# Design review: a minibinder for an Arthrobacter ArsR family transcriptional regulator

Target sequence: MKEDLALDRLAEQFREALREAVFLVRHMDTEFGITSNQLGTLRMVDGDGMRVSDVARNLGVKVPSATEQIIRLEHAGLVRRSPDPEDSRGVRVSLTPDGRRKLAVETERRESLLSDLLGQLGAAEQEKLREALPVIAKVTQMGFSTVG

Starting binder sequence: MSFKERMSIALRRVDELLEEIEELLKGATPAQRERLEEVAQALKELREMWREKRDNAEELSPQQQEGMADRAERVYEVVKEELAEIRAEQAAA

Computed backbone of the complex, before any changes:
């Protein structure tokens, strides 16, 4: 009984902390010219690029939905579509020079801002956070495996 | 090479890129001007931030220092490539 109530409270606190973290990310998005979702997609297709079908799988959406997102990024000049060199019937998405620059610059801006925020914590608080991060990652991975 | 040295190199490279942008603006089409001005603004913002971080390096962990220096090098590489592409476009016109 006590353990059940304590676990329920932990679950609620975890959900609230995640919701607040999402709010912070979205608040930061209003300061930049690209959303965190768009940045994630740019990061996904960096390097040699990625098939549209793989982008769809990574986003958890159907191929037509991923294609619509890619078309918007292409119209913005950040990505381009090309034939897949390993399957001429496939479509591969890669970054344009503008897309590579946008990814690099926006990553630096976000990492620096978050680093500054974390730096305002005392050393003990930073250590607690550092210890918690692997646990958060484990819970997240378990959730994706169960739900997916 | 130390974090401060790596960031000092990055800052000098920003100044070089900004000078190159000024030159490219002389022959820029409206589309090129828009791209160049966006790049310049981003570089000026990064220069200010990187200078502050270099001067206060002790506020960063070794991992934060390494990550920032690596990303600064990446920014230089991608901007240099973008400017080279614009230069080639102007030469072909």
């Amino acid at each position: 009984m006590k353990e059940d109530l304590a676990l329920d409270r932990l679950a609620e606190q975890f959900r609230e902390a995640l919701r607040e973290a999402v709010f912070l990310v979205r608040h930061m998005d209003t300061e930049f010219g690209i959303t965190s979702n768009q940045l994630g997609t740019l990061r996904m297709v960096d390097g040699d690029g990625m098939r549209v079908s793989d982008v769809a799988r990574n986003l958890g959406v159907k191929v037509p939905s991923a294609t619509e997102q890619i078309i918007r990024l292409e119209h913005a000049g950040l990505v381009r579509r090309s034939p897949d060199p390993e399957d001429s019937r496939g479509v591969r998405v890669s970054l344009t020079p503008d897309g590579r620059r946008k990814l690099a610059v926006e990553t630096e801006r976000r990492e620096s801002l978050l680093s500054d925020l974390l730096g305002q914590l005392g050393a003990a608080e930073q250590e607690k956070l550092r210890e918690a991060l692997p646990v958060i990652a484990k819970v997240t991975q378990m959730g994706f495996s169960t739900v997916g | 090479m130390s974090f401060k040295e790596r960031m000092s190199i990055a800052l000098r490279r920003v100044d070089e890129l900004l000078e190159e942008i000024e030159e490219l603006l002389k022959g820029a089409t409206p589309a090129q001007r828009e791209r160049l001005e966006e790049v310049a603004q981003a570089l000026k913002e990064l220069r200010e931030m990187w200078r502050e971080k270099r001067d206060n390096a002790e506020e960063l962990s070794p991992q934060q220092q390494e990550g920032m220096a690596d990303r600064a090098e990446r920014v230089y590489e991608v901007v240099k490539e973008e400017l080279a592409e614009i230069r080639a476009e102007q030469a072909a016109a």

The site was a helical stretch of the regulator, roughly from P97 to G119. One end carried the basic target residues R100, R101 and K102, beside P97 and D98. Nonpolar A104 and V105 followed, then a polar run including E108, R109, E111, S112, S115 and D116. The 93-residue binder faced this surface with helices 2 and 3.

All structures and binding outcomes here were computed, not measured. Each mutant was made from the baseline, meaning the best design so far, and every swap was in the binder.

## 1. M49T and K53Q

On helix 2, M49 lay against target E108 and S112, and K53 formed a salt bridge with target D116. Predicted binding by this mutant trailed the baseline's by a wide margin. No reliable pose emerged. Lost packing, lost charge pairing or both could have been responsible, and neither swap was kept.

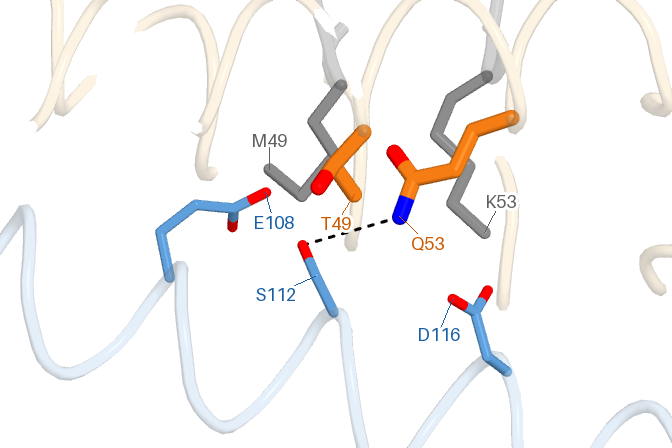
M49T and K53Q, with old side chains in gray, new ones in orange, and target E108, S112 and D116 in blue. Dashes in these pictures mark polar contacts in a single prediction; a bond that most other predictions lack is treated as absent in the text.

## 2. R13N and R74K

R13 on helix 1 had no lasting contact with the target, while R74 on helix 3 paired with target D46. Upon these swaps, the complex was predicted to form about as readily. N13 stayed out of the interface and K74 only grazed target A104, suggesting that the D46 bridge was dispensable. The baseline stood.

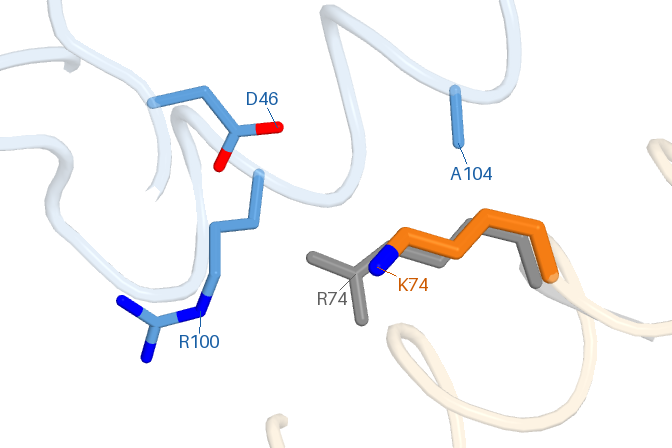
R74K with target D46, R100 and A104.

## 3. K53H

This swap replaced the lysine that bridged to target D116. The modelled interaction suffered, and the swap was dropped. H53 found no steady partner, and binder M49 left target E108, although binder V75 gained contact with target V105. Histidine, shorter and mostly neutral, probably could not hold D116.

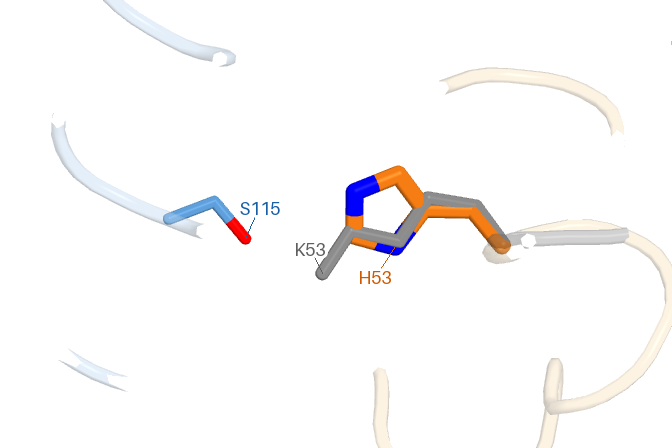
K53H with target S115, the old binder overlaid on the new pose.

## 4. V39D

V39 on helix 2 rested against target R101. The model said V39D greatly weakened the interface, so valine stayed. The mutant could not be placed with confidence. Although aspartate complements arginine in charge, this position may be too enclosed for a group that needs water around it.

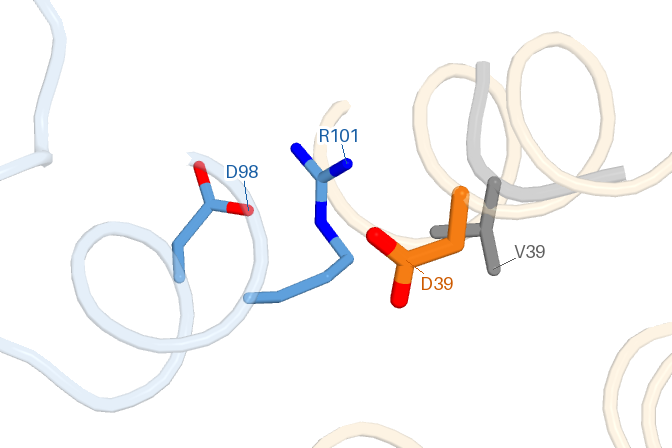
V39D with target D98 and R101.

## 5. V39A and M68K

V39 touched target R101, and M68 on helix 3 only brushed target E108 and S112. Predicted binding by the double mutant surpassed the baseline's, and both swaps were carried forward. A39 still met R101, while K68 formed a salt bridge with E108 and a hydrogen bond to S112. Binder A42 also settled against target V105. The new polar contacts or a closer fit around alanine may have helped, but neither swap was tested alone.

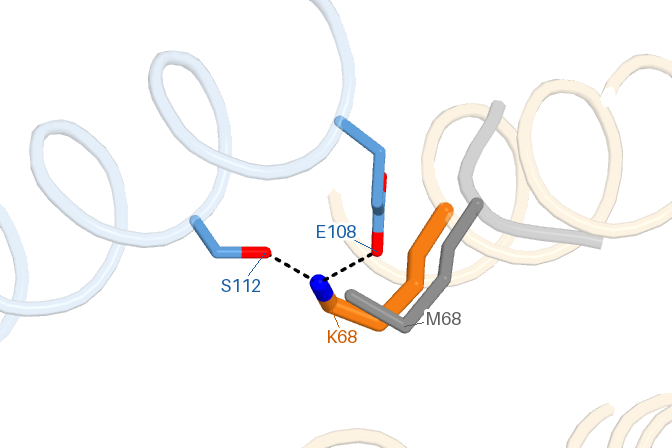
M68K with target E108 and S112.

## 6. A42E

A42 on helix 2 sat against target V105. Upon A42E, the complex was predicted to form more readily, and this mutant became the baseline. E42 kept the V105 contact and added salt bridges to target R101 and K102, while binder E81 paired with target R100. Glutamate likely suited the spot because its carbon stem could meet valine while its charged tip reached the basic cluster.

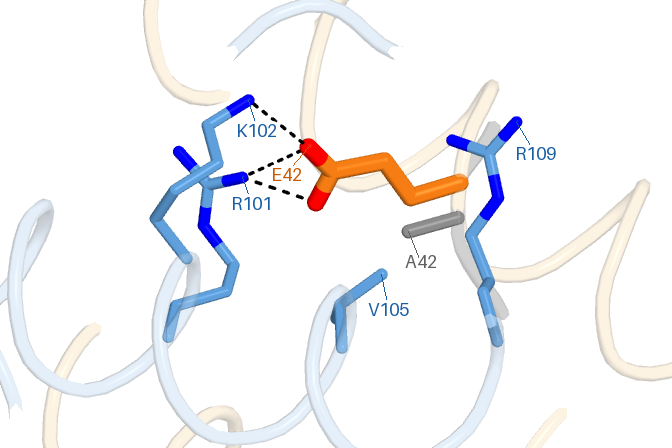
A42E with target R101, K102, V105 and R109.

## 7. E42F

E42 engaged target R101, K102 and V105. With phenylalanine in its place, the computed interaction suffered badly, and glutamate was retained. There was no trustworthy pose to inspect. An uncharged ring cannot form salt bridges, and its rigid bulk may also have crowded a position where alanine had fitted.

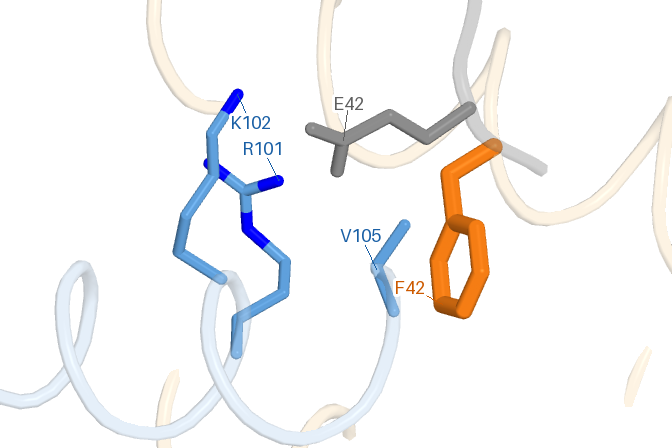
E42F with target R101, K102 and V105.

## 8. R71M

R71 on helix 3 lay along target E108 and E111, forming a salt bridge with E108. According to the model, R71M sharply weakened the interface, and it was set aside. No dependable bound arrangement was found. Methionine offers a long side chain without the charge, so arginine's positive tip probably mattered beside these glutamates.

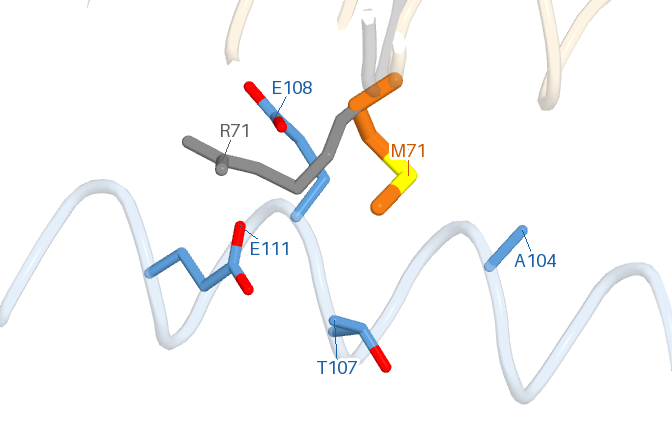
R71M with target A104, T107, E108 and E111.

## 9. A39S

The methyl group of A39 touched target R101. Predicted binding by the serine mutant fell far behind the baseline's, so alanine stayed. S39 hydrogen-bonded to R101 and binder L46 reached target E108, but binder E82 lost its packing against target P97. Together with V39D, this suggested that a polar group here cost more than a hydrogen bond could repay.

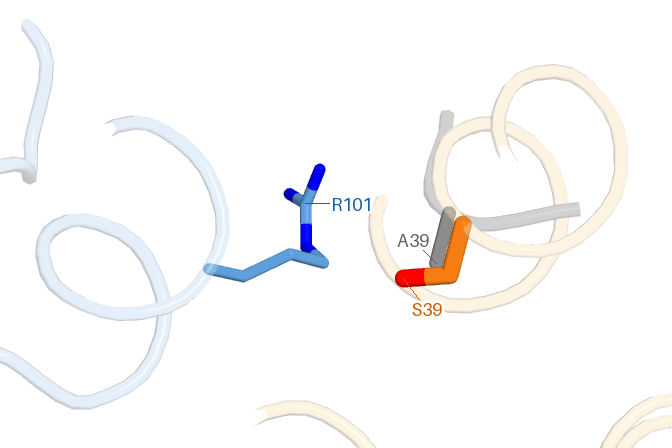
A39S with target R101.

## 10. E82Y

E82 on helix 3 touched target P97 and bridged to target R101, but sat close to the like charge of target D98. Upon E82Y, the modelled complex formed more readily, and the swap joined the baseline.

Y82 lay against P97, D98 and R101 and hydrogen-bonded to D98. Binder R35 gained packing and a salt bridge with D98, which was no longer close to binder E38. Farther along, binder K68 switched its bridge from target E108 to target D116, and binder R71 lost its packing against E108. Tyrosine plausibly relieved repulsion while supplying a broad ring and a hydrogen bond donor.

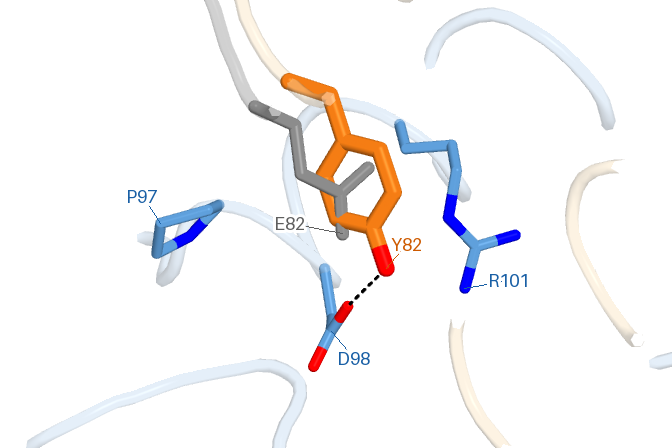
E82Y with target P97, D98 and R101.

## 11. K53N

K53 still paired with target D116. With asparagine there, the predicted interaction was essentially unaffected, and the baseline stood. N53 made no persistent contact, while binder Q64 gained a hydrogen bond to target S115. The contrast with K53H may reflect the changed background: binder K68 now also reached D116, perhaps making the K53 bridge redundant.

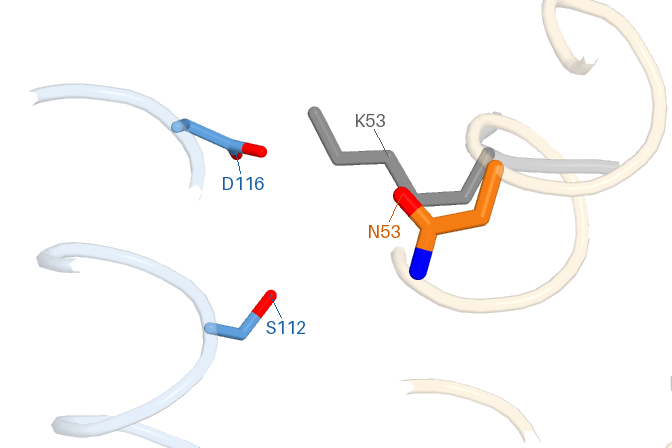
K53N with target S112 and D116.

## 12. W50N and E85W

W50 on helix 2 leaned on target E108 and hydrogen-bonded to it, while E85 on helix 3 touched target P97 and paired with target R100. The model said these swaps left the interface about as strong, and neither was adopted.

N50 scarcely reached E108, and W85 kept only the P97 contact. Binder K68 abandoned target S112 and D116 for E108, binder R71 regained packing there, and binder Q64 bonded to target S115. These adjustments may have offset the losses.

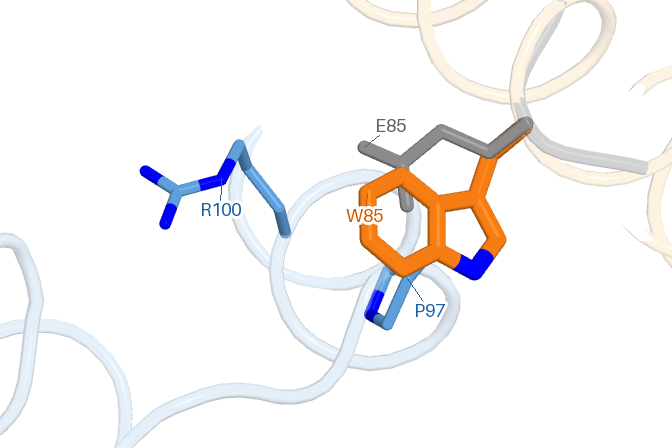
E85W with target P97 and R100.

## 13. A39L

A39 sat against target R101. Predicted binding by the leucine mutant trailed the baseline's, and alanine was kept. L39 still touched R101, but binder L46 lost contact with target V105. The larger side chain may have propped helix 2 away from the target, though bulk appeared less costly here than polarity.

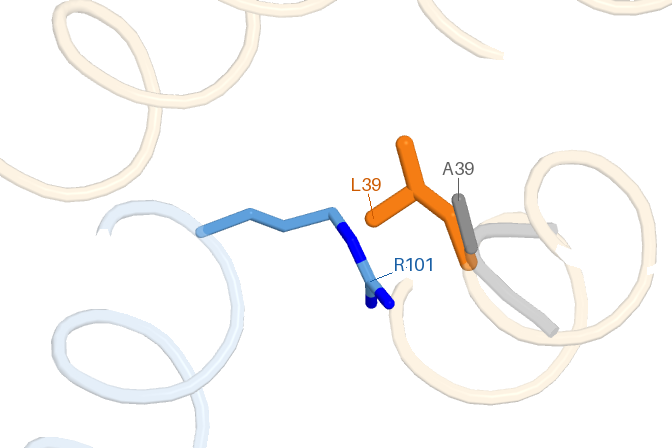
A39L with target R101.

## 14. Y82K

Y82 covered target P97, D98 and R101. Upon Y82K, the complex was predicted to form far less readily, so tyrosine remained. K82 made a salt bridge with D98 but gave up P97 and R101, and binder R35 lost its hold on D98. Contacts also shifted around target A104 and E108. Lysine seemingly just took over R35's partner while sacrificing the ring's packing.

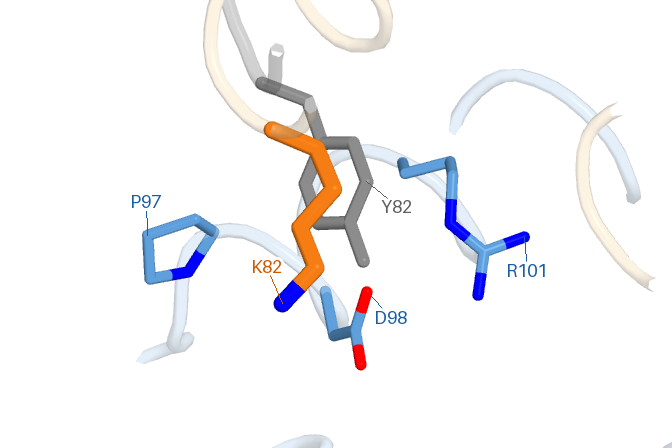
Y82K with target P97, D98 and R101.

## 15. L46Y and K68R

L46 on helix 2 rested on target V105, and K68 engaged target S112 and D116. The computed interaction with this mutant suffered severely, and both swaps were discarded.

Y46 met target V105 and E108 and hydrogen-bonded to the V105 backbone. R68 kept lysine's partners, adding packing and a backbone hydrogen bond at S112. However, binder M49 and W50 lost their packing against E108. Tyrosine may have displaced these neighbors, but the contacts did not clearly explain so large a drop, and neither swap was isolated.

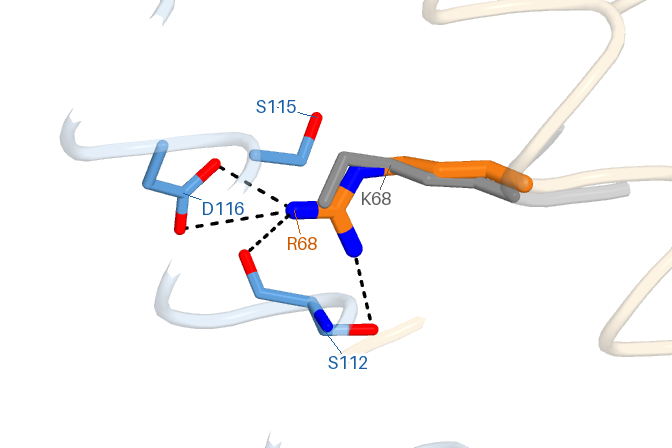
K68R with target S112, S115 and D116.

## 16. K68Q

K68 hydrogen-bonded to target S112 and bridged to target D116. In the model, K68Q left the interface about as strong, and the baseline stood. Q68 hydrogen-bonded to target E108 instead, and binder Q64 gained a bond to target S115. Charge seemed optional here, perhaps because binder K53 still paired with D116.

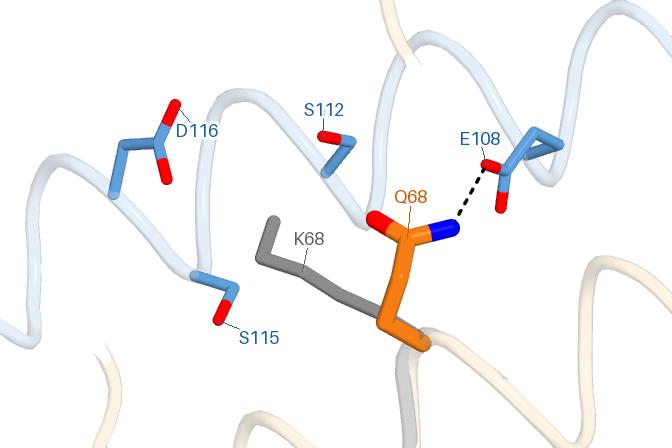
K68Q with target E108, S112, S115 and D116.

## The best design and what the target wants

The best design carried V39A, A42E, M68K and E82Y. It was predicted to bind far better than the starting binder, with a confidently modelled interface.

Final binder sequence: MSFKERMSIALRRVDELLEEIEELLKGATPAQRERLEEAAQELKELREMWREKRDNAEELSPQQQEGKADRAERVYEVVKEYLAEIRAEQAAA

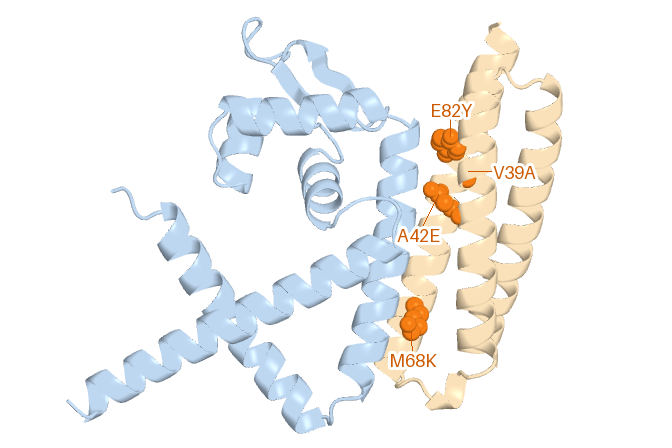
The whole final complex, with the target in pale blue, the binder in pale orange and side chains changed from the start as orange spheres.

At the basic end of the site, the predictions favored glutamate at binder position 42, joining binder E38 against target R101 and K102. They favored tyrosine at binder position 82, spanning target P97, D98 and R101, over either glutamate or lysine. Binder position 39 did best with a small nonpolar side chain.

Toward the acidic end, the predictions favored keeping binder R71 against target E108 and E111. Binder L46 and M49 supplied nonpolar packing and looked worth preserving, although each was changed only in a double mutant. Target D116 appeared to want a positive partner, which either binder K53 or K68 could provide. Binder positions 13, 50, 74 and 85 tolerated the paired swaps tried.

The predictions argued against polar or bulky residues at binder position 39, an aromatic ring at 42, loss of charge at 71 and lysine at 82. They also cautioned against judging a swap by its new bonds alone: A39S and Y82K each gained a polar contact, lost packing and were predicted to bind far worse.